# Mutating a nanobody against a primosomal protein N domain

The target is a primosomal protein N C-terminal domain-containing protein from Bacillaceae.

Target sequence: MTLITVAHQEAPAAAKTAEKIAAYMRKQLSNEAVVLGPVASPIARLHDRYRYQCMIKYKREPNVTAALKAVIDRYQADAAHGGAAITVDTNPYMMM

Starting nanobody, numbered sequentially along its chain: EVQLVESGGGLVQAGGSLRLSCVASGISISGNLLAWYRQPPGNERDWVATIARSSTAYADSVKGRFTVSRDNAKNTLYLQMNSLEPEDTATYYCWDFDNDIWGQGTLVTVSS

Predicted complex (target, then binder):
């Protein structure tokens, strides 16, 4: 199970980026994987940033790690220049 | 006008090699997340390979045989396919995540 969080200073940009990532993950994974969201984080604004989250539920998806790394790589430079910041948690129980 | 055009498909014998090209126009692919997909006859479109700024990823069925690369100067995405098997027979598509556009596909047929 994997939680993807997208943070941006503007809520529409965070939502749009999260929607693109969710659509991409649905294309990368089999029909047996479930992509939930994106939905606004319960803490909608923290430190002047809005957050949107997607949850990916899967059992046997050997390509999930590689697909996630590509997304992180794509957005890494964007975060440094005021773009969306992407966080991935493969053990979301710890987000409590 | 923005488009992706695949080429390089054809008929090849099992064990052979083929290099596909995907030429972008109207956009720059530098820094984009790009992917190759394939659709075997009568089946759904399957992911093959992805390339981002500094990383690549492959489906298990093609690891070690296929290599994705890009040439930013030529605005072109490549798929080098080695050790081809009949199961690799499909129409191959390139996709640009950043612009959400697909090419029209190029057919690869691998015969025994």
């Amino acid at each position: 199970m994997t939680l993807i969080t997208v943070a941006h200073q503007e809520a529409p940009a965070a939502a749009k980026t999260a929607e693109k990532i969710a659509a991409y993950m649905r294309k990368q994974l089999s029909n047996e994987a479930v992509v939930l969201g994106p939905v606004a984080s319960p803490i909608a604004r923290l430190h002047d940033r809005y957050r949107y989250q997607c949850m990916i539920k899967y059992k046997r998806e050997p390509n999930v790690t590689a697909a996630l790394k590509a997304v992180i790589d794509r957005y890494q430079a964007d975060a440094a220049h005021g773009g969306a910041a992407i966080t991935v948690d493969t053990n979301p129980y710890m987000m409590m | 006008e923005v488009q992706l055009v695949e080429s390089g498909g054809g008929l090849v014998q099992a064990g052979g090699s083929l290099r596909l090209s995907c030429v972008a126009s109207g956009i720059s692919i530098s820094g984009n997340l790009l992917a190759w997909y394939r659709q075997p006859p009568g089946n759904e479109r399957d992911w093959v390979a992805t390339i981002a700024r500094s990383s690549t990823a492959y489906a298990d069925s093609v690891k070690g045989r296929f290599t994705v690369s890009r040439d930013n100067a030529k605005n072109t995405l490549y798929l080098q396919m080695n050790s081809l098997e009949p199961e690799d027979t499909a129409t191959y598509y390139c996709w640009d995540f950043d612009n959400d556009i697909w090419g029209q596909g190029t057919l690869v047929t691998v015969s025994s």

All structures and binding outcomes here are computed predictions, and none comes from an assay.

## 1. R53P + A57G

In the nanobody's CDR2, Arg53 makes a backbone hydrogen bond to target Asp73 and a salt bridge with Asp78, but lies near the like-charged Arg74. Binder Ala57 rests against target Ala66. What do proline and glycine do here?

The pair is predicted to improve binding. Pro53 lies against Asp73 and Arg74, while Gly57 makes no lasting contact. Relief of charge repulsion and a stiffer loop may help, though the mutations are not tested separately. This mutant becomes the parent, the best design so far and the base for further mutations.

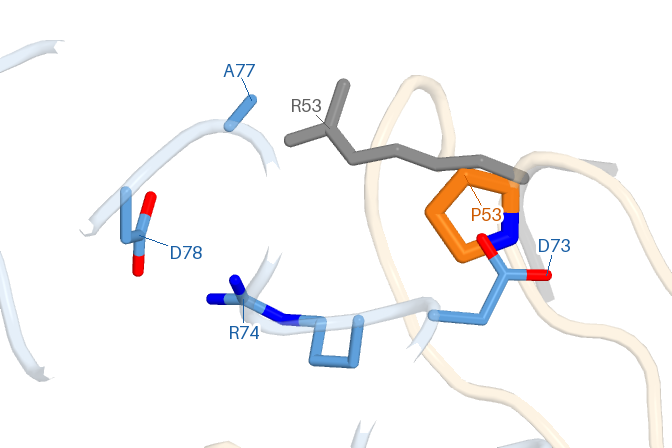
R53P beside target Asp73, Arg74, Ala77 and Asp78, with the old side chain gray, the new one orange and target residues blue. The close-ups each come from a single predicted structure, whose polar contacts are dashed; a bond that most other predictions lack is treated as absent in the text.

## 2. S54N + W95D

Ser54 in CDR2 hydrogen-bonds to target Asp73 through backbone and side chain, and Trp95 in CDR3 leans on target Tyr24 and Lys27. How do asparagine and aspartate compare?

The mutant scores far below the parent and is dropped. It has no reliable modelled placement. Swapping a broad ring for a small charged group could be costly, but S54N may contribute.

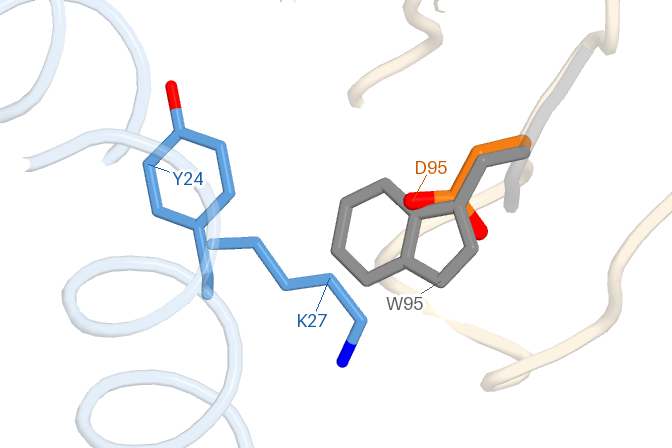
W95D laid onto the parent's pose, with target Tyr24 and Lys27.

## 3. W95I

What happens when isoleucine alone replaces Trp95 against target Tyr24 and Lys27?

Predicted binding is greatly diminished, so Trp95 stays. The model cannot place this mutant with confidence. Hydrophobicity alone seems insufficient: the site probably needs the reach and flat face of tryptophan.

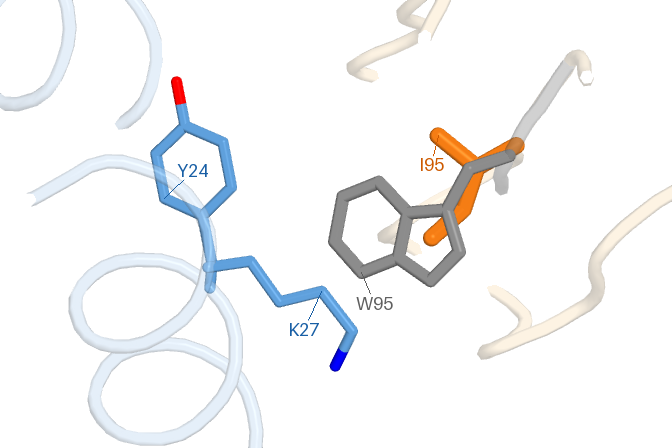
W95I laid onto the parent's pose, with target Tyr24 and Lys27.

## 4. D98L

Asp98 in CDR3 forms a salt bridge with target Arg74 and a backbone hydrogen bond to Lys20. What is the effect of leucine, similar in size but uncharged?

It is predicted to impair binding and is discarded. Leu98 only grazes Lys20 and Arg74. Binder Asn32 gains a hydrogen bond to Arg74, which apparently cannot replace the lost charge pairing and backbone bond.

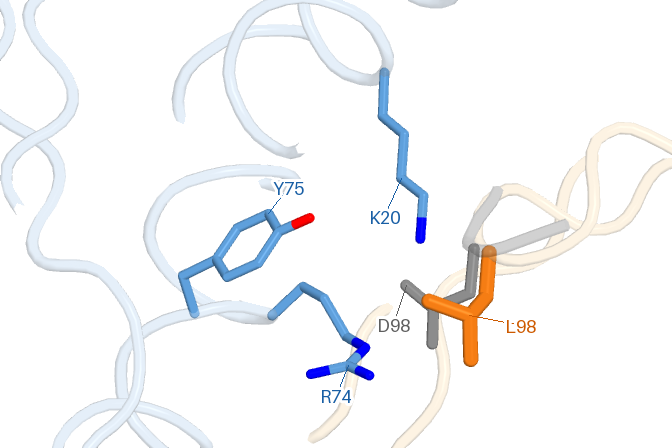
D98L with target Lys20, Arg74 and Tyr75.

## 5. G31N + P53R

The backbone of Gly31 in CDR1 hydrogen-bonds to target Arg74, while Pro53 touches Asp73 and Arg74. How does asparagine at 31 fare alongside the original arginine at 53?

The mutant comes out behind in the prediction, and the parent stands. Asn31 loses the hydrogen bond, and Arg53 trades the proline's packing for a backbone bond to Asp73. Either loss around Arg74 could be responsible.

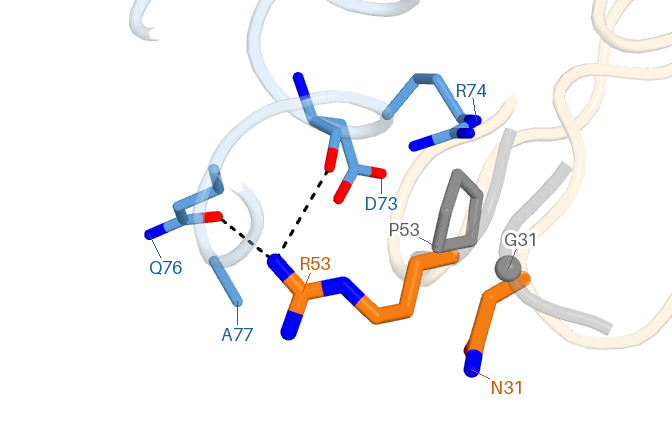
G31N + P53R with target Asp73, Arg74, Gln76 and Ala77.

## 6. S54E + F97L

Ser54 bonds to target Asp73, and Phe97 in CDR3 nestles among target Lys20, Ile21, Tyr24 and Tyr75. What follows from glutamate and leucine?

The modelled interface deteriorates, and neither mutation is kept. Glu54 touches Asp73 and retains the backbone bond but not the side-chain one. Leu97 reaches only Lys20 and Tyr24. Both the neighbouring negative charges and the reduced hydrophobic contact are plausible causes.

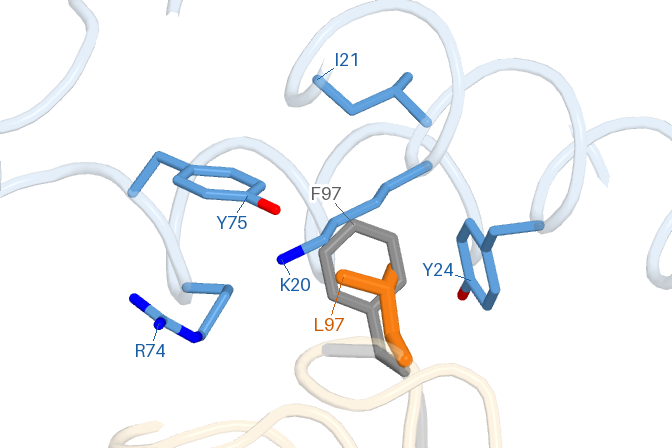
F97L with target Lys20, Ile21, Tyr24, Arg74 and Tyr75.

## 7. N32D + P53G

Asn32 in CDR1 just brushes target Arg74, while Pro53 sits against Asp73 and Arg74. How does the nanobody respond to aspartate and glycine?

This mutant scores far below the parent and is set aside. Asp32 forms no salt bridge, and Gly53 has no persistent contact. Binder Ser54 loses its bonds to Asp73, and framework Trp47 its bond to Gln28. Binder Ala52 gains contact with Arg74, and Ser55 with Lys69 and Asp73. A more flexible CDR2 might explain this rearrangement, though N32D may play a part.

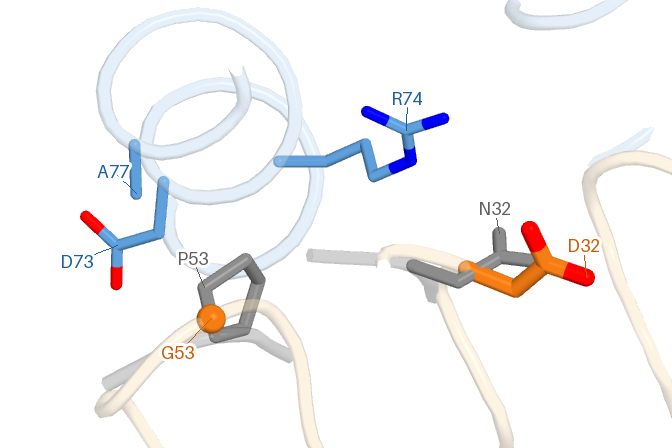
N32D + P53G with target Asp73, Arg74 and Ala77.

## 8. W95Q

How does glutamine, long and polar, compare with Trp95 against target Tyr24 and Lys27?

It is predicted to diminish binding, so the parent is unchanged. Gln95 holds no stable contact, and binder Trp47 loses its hydrogen bond to Gln28 while picking up Ala66. Again the large ring appears to matter, although the contacts do not explain why glutamine costs less than isoleucine.

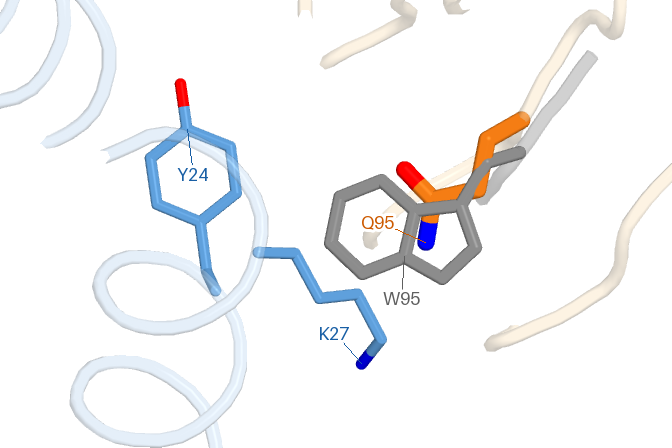
W95Q with target Tyr24 and Lys27.

## 9. L33V + F97L

Leu33 in CDR1 contacts target Tyr24, Ala70, Val71 and Arg74, and Phe97 contacts Lys20, Ile21, Tyr24 and Tyr75. What happens when both become smaller?

The mutant comes out far behind in the prediction and is not retained. The nanobody shifts, bringing both new residues against target Pro12 and Lys16. Together, the smaller side chains may fill too little of the original site to hold it there.

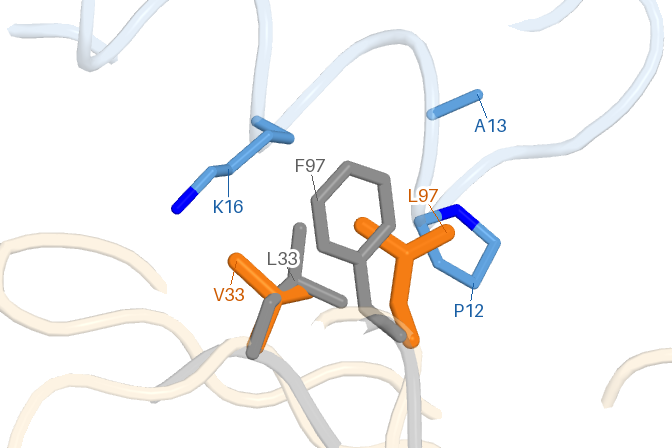
L33V + F97L with target Pro12, Ala13 and Lys16, the parent laid onto the new pose.

## 10. G31D + P53S

Gly31 bonds to target Arg74 through its backbone, and Pro53 meets Asp73 and Arg74. What do aspartate and serine bring?

They are predicted to impair binding severely and are dropped. No dependable pose emerges, so contacts cannot explain the result. Glycine and proline both have unusual backbone preferences, and replacing them may reshape the loops.

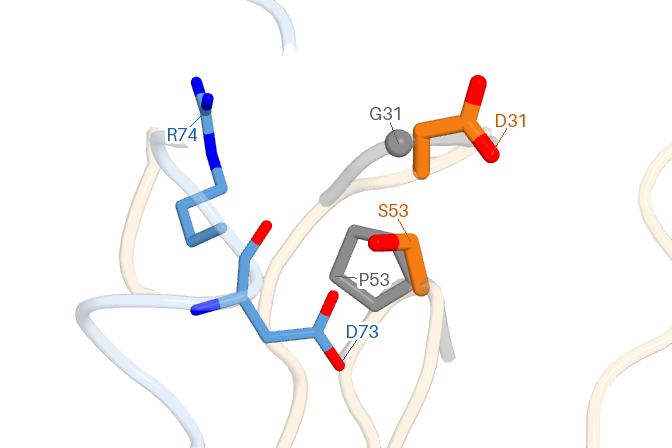
G31D + P53S laid onto the parent's pose, with target Asp73 and Arg74.

## 11. W95Q + F97I

Trp95 and Phe97 both touch target Tyr24, with Trp95 also reaching Lys27 and Phe97 reaching Lys20, Ile21 and Tyr75. What results from replacing both rings?

The modelled interface deteriorates sharply, and the parent stays. The mutant's placement is uncertain. Since W95Q alone costs less, F97I probably adds to the damage.

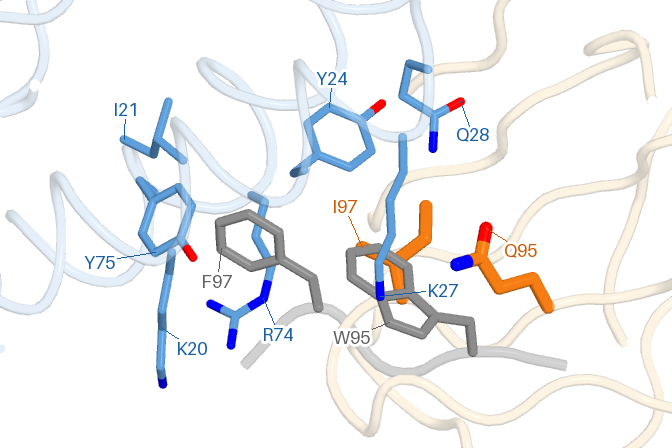
W95Q + F97I with target Lys20, Tyr24, Lys27 and Tyr75 among the residues drawn.

## 12. S55T

Ser55 in CDR2 hydrogen-bonds to target Asp73 through backbone and side chain. Does threonine's extra methyl group matter?

The mutant scores about level with the parent, which is kept. Thr55 makes the same bonds, suggesting that the hydroxyl matters and the methyl is merely tolerated.

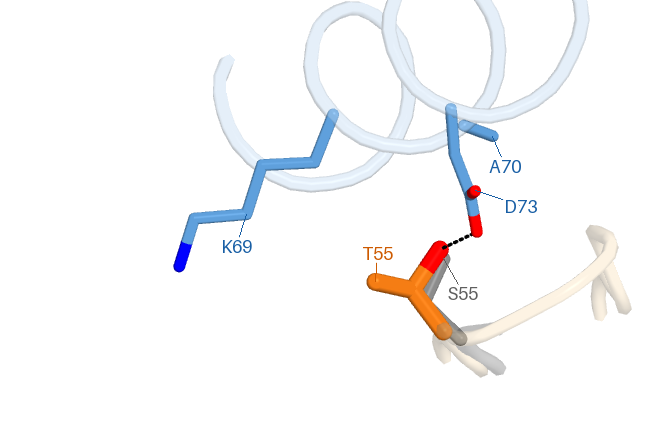
S55T with target Lys69, Ala70 and Asp73.

## 13. L33F

Leu33 lies among target Tyr24, Ala70, Val71 and Arg74. How does the larger phenylalanine fare?

It is predicted to diminish binding greatly, so Leu33 remains. The model settles on no trustworthy pose. The rigid ring may be too bulky for a space that leucine already fills.

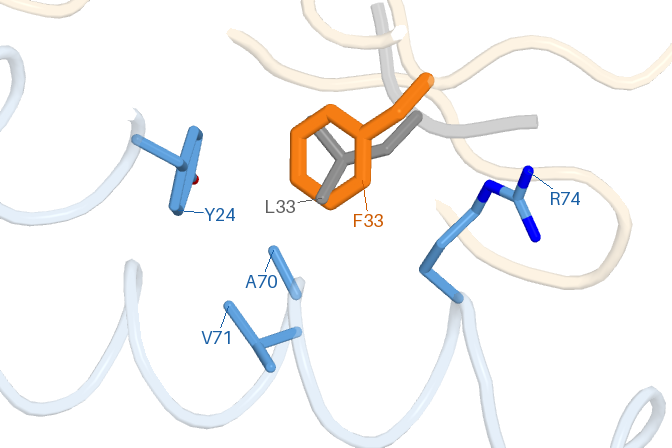
L33F with target Tyr24, Ala70, Val71 and Arg74.

## 14. T50L

Thr50 in CDR2 makes only glancing contact with target Tyr24, Gln28 and Ala70. What does leucine change?

It is predicted to boost binding, and this mutant becomes the parent. Leu50 presses against Gln28 and Ala70. Its longer nonpolar side chain probably fills a gap that threonine leaves open.

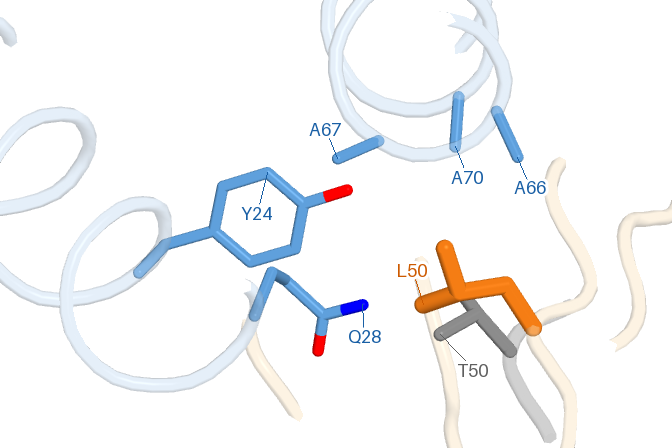
T50L with target Tyr24, Gln28, Ala66, Ala67 and Ala70.

## 15. S54K

Ser54 bonds to the negatively charged target Asp73 through backbone and side chain. What does a positive lysine do?

Predicted binding is essentially unchanged, and the mutation is not adopted. Lys54 keeps the backbone bond but forms no salt bridge. The serine hydroxyl therefore seems dispensable.

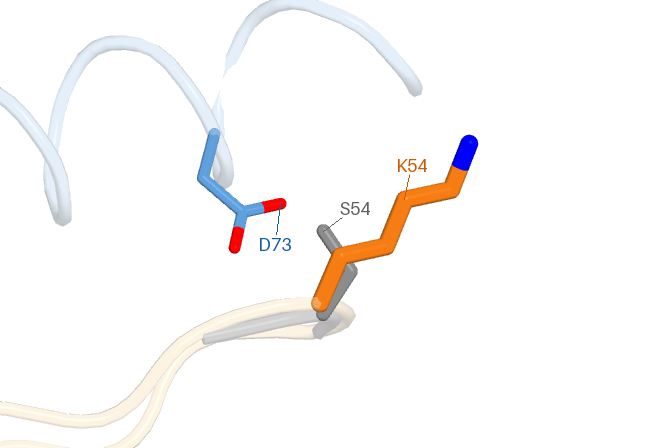
S54K with target Asp73.

## 16. P53R + F97L

Pro53 touches target Asp73 and Arg74, and in this parent Phe97 touches Lys20, Tyr24, Arg74 and Tyr75. How do arginine and leucine fare together?

The mutant scores far below the parent and is discarded. Its pose is too uncertain to read contacts from. Charge repulsion near Arg74 and loss of the aromatic ring could each contribute.

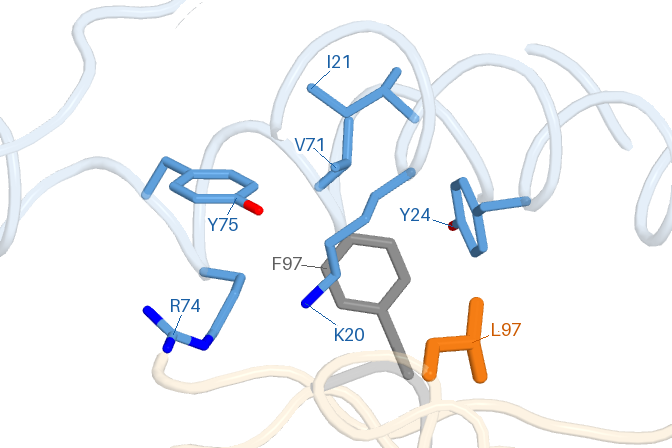
F97L laid onto the parent's pose, with target Lys20, Ile21, Tyr24, Val71, Arg74 and Tyr75.

## 17. A35N + S54K

Ala35 in CDR1 has no regular contact with the target, and Ser54 bonds to target Asp73. What happens with asparagine at 35 and lysine at 54?

The mutant comes out ahead in the prediction, and both mutations are kept. Asn35 touches and hydrogen-bonds to target Tyr24, while Lys54 retains only the backbone bond to Asp73. Binder Phe97 gains a backbone bond to Lys20, although Leu33 loses contact with Val71 and Leu50 with Gln28. Because S54K alone is neutral in the same parent, the gain probably comes from Asn35 giving Tyr24 a polar partner.

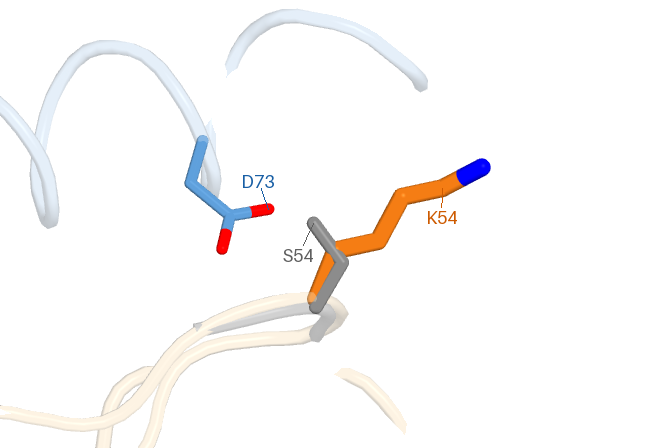
S54K with target Asp73.

## The best design

The best design carries A35N + T50L + R53P + S54K + A57G. It scores far above the starting nanobody, and its interface is predicted with confidence.

Final sequence: EVQLVESGGGLVQAGGSLRLSCVASGISISGNLLNWYRQPPGNERDWVALIAPKSTGYADSVKGRFTVSRDNAKNTLYLQMNSLEPEDTATYYCWDFDNDIWGQGTLVTVSS

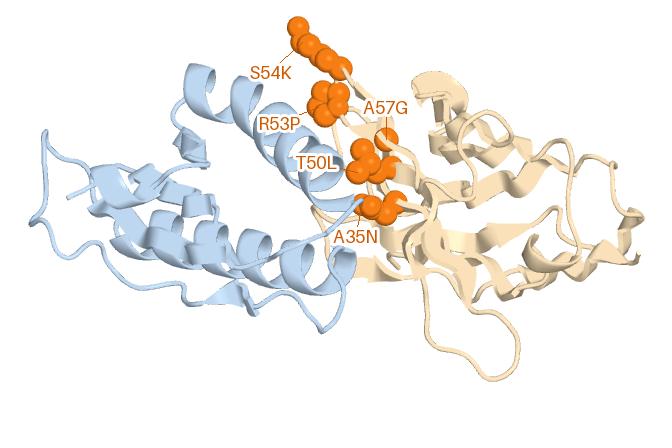
The whole final complex, with the target pale blue, the binder pale orange and side chains that differ from the start shown as orange spheres.

## What this target wants from a binder

The predictions favor broad aromatic side chains against the helical surface around target Lys20, Tyr24 and Lys27. Trp95 has the strongest support, since every replacement scores lower. Phe97 also looks important, though it is only changed alongside other positions. Leucines at binder positions 33 and 50 suit the patch around target Ala70, and Asn35 offers Tyr24 a hydrogen bond. In the framework, Tyr37 bonds to target Gln28, Trp47 touches Gln28 and Asn63, and Trp102 meets Lys27.

Around target Asp73 and Arg74, the predictions favor an acidic side chain at binder position 98, the backbone bond from Gly31, and proline at 53. Serine or threonine at 55 supplies a hydroxyl for Asp73, while position 54 accepts serine or lysine and bonds through its backbone with either.

The modelled results argue against shrinking the CDR3 rings, putting phenylalanine at 33 or replacing the charge at 98 with leucine. They also count against arginine, glycine or serine at 53 and added acids at 31, 32 or 54, although that evidence comes only from paired mutations.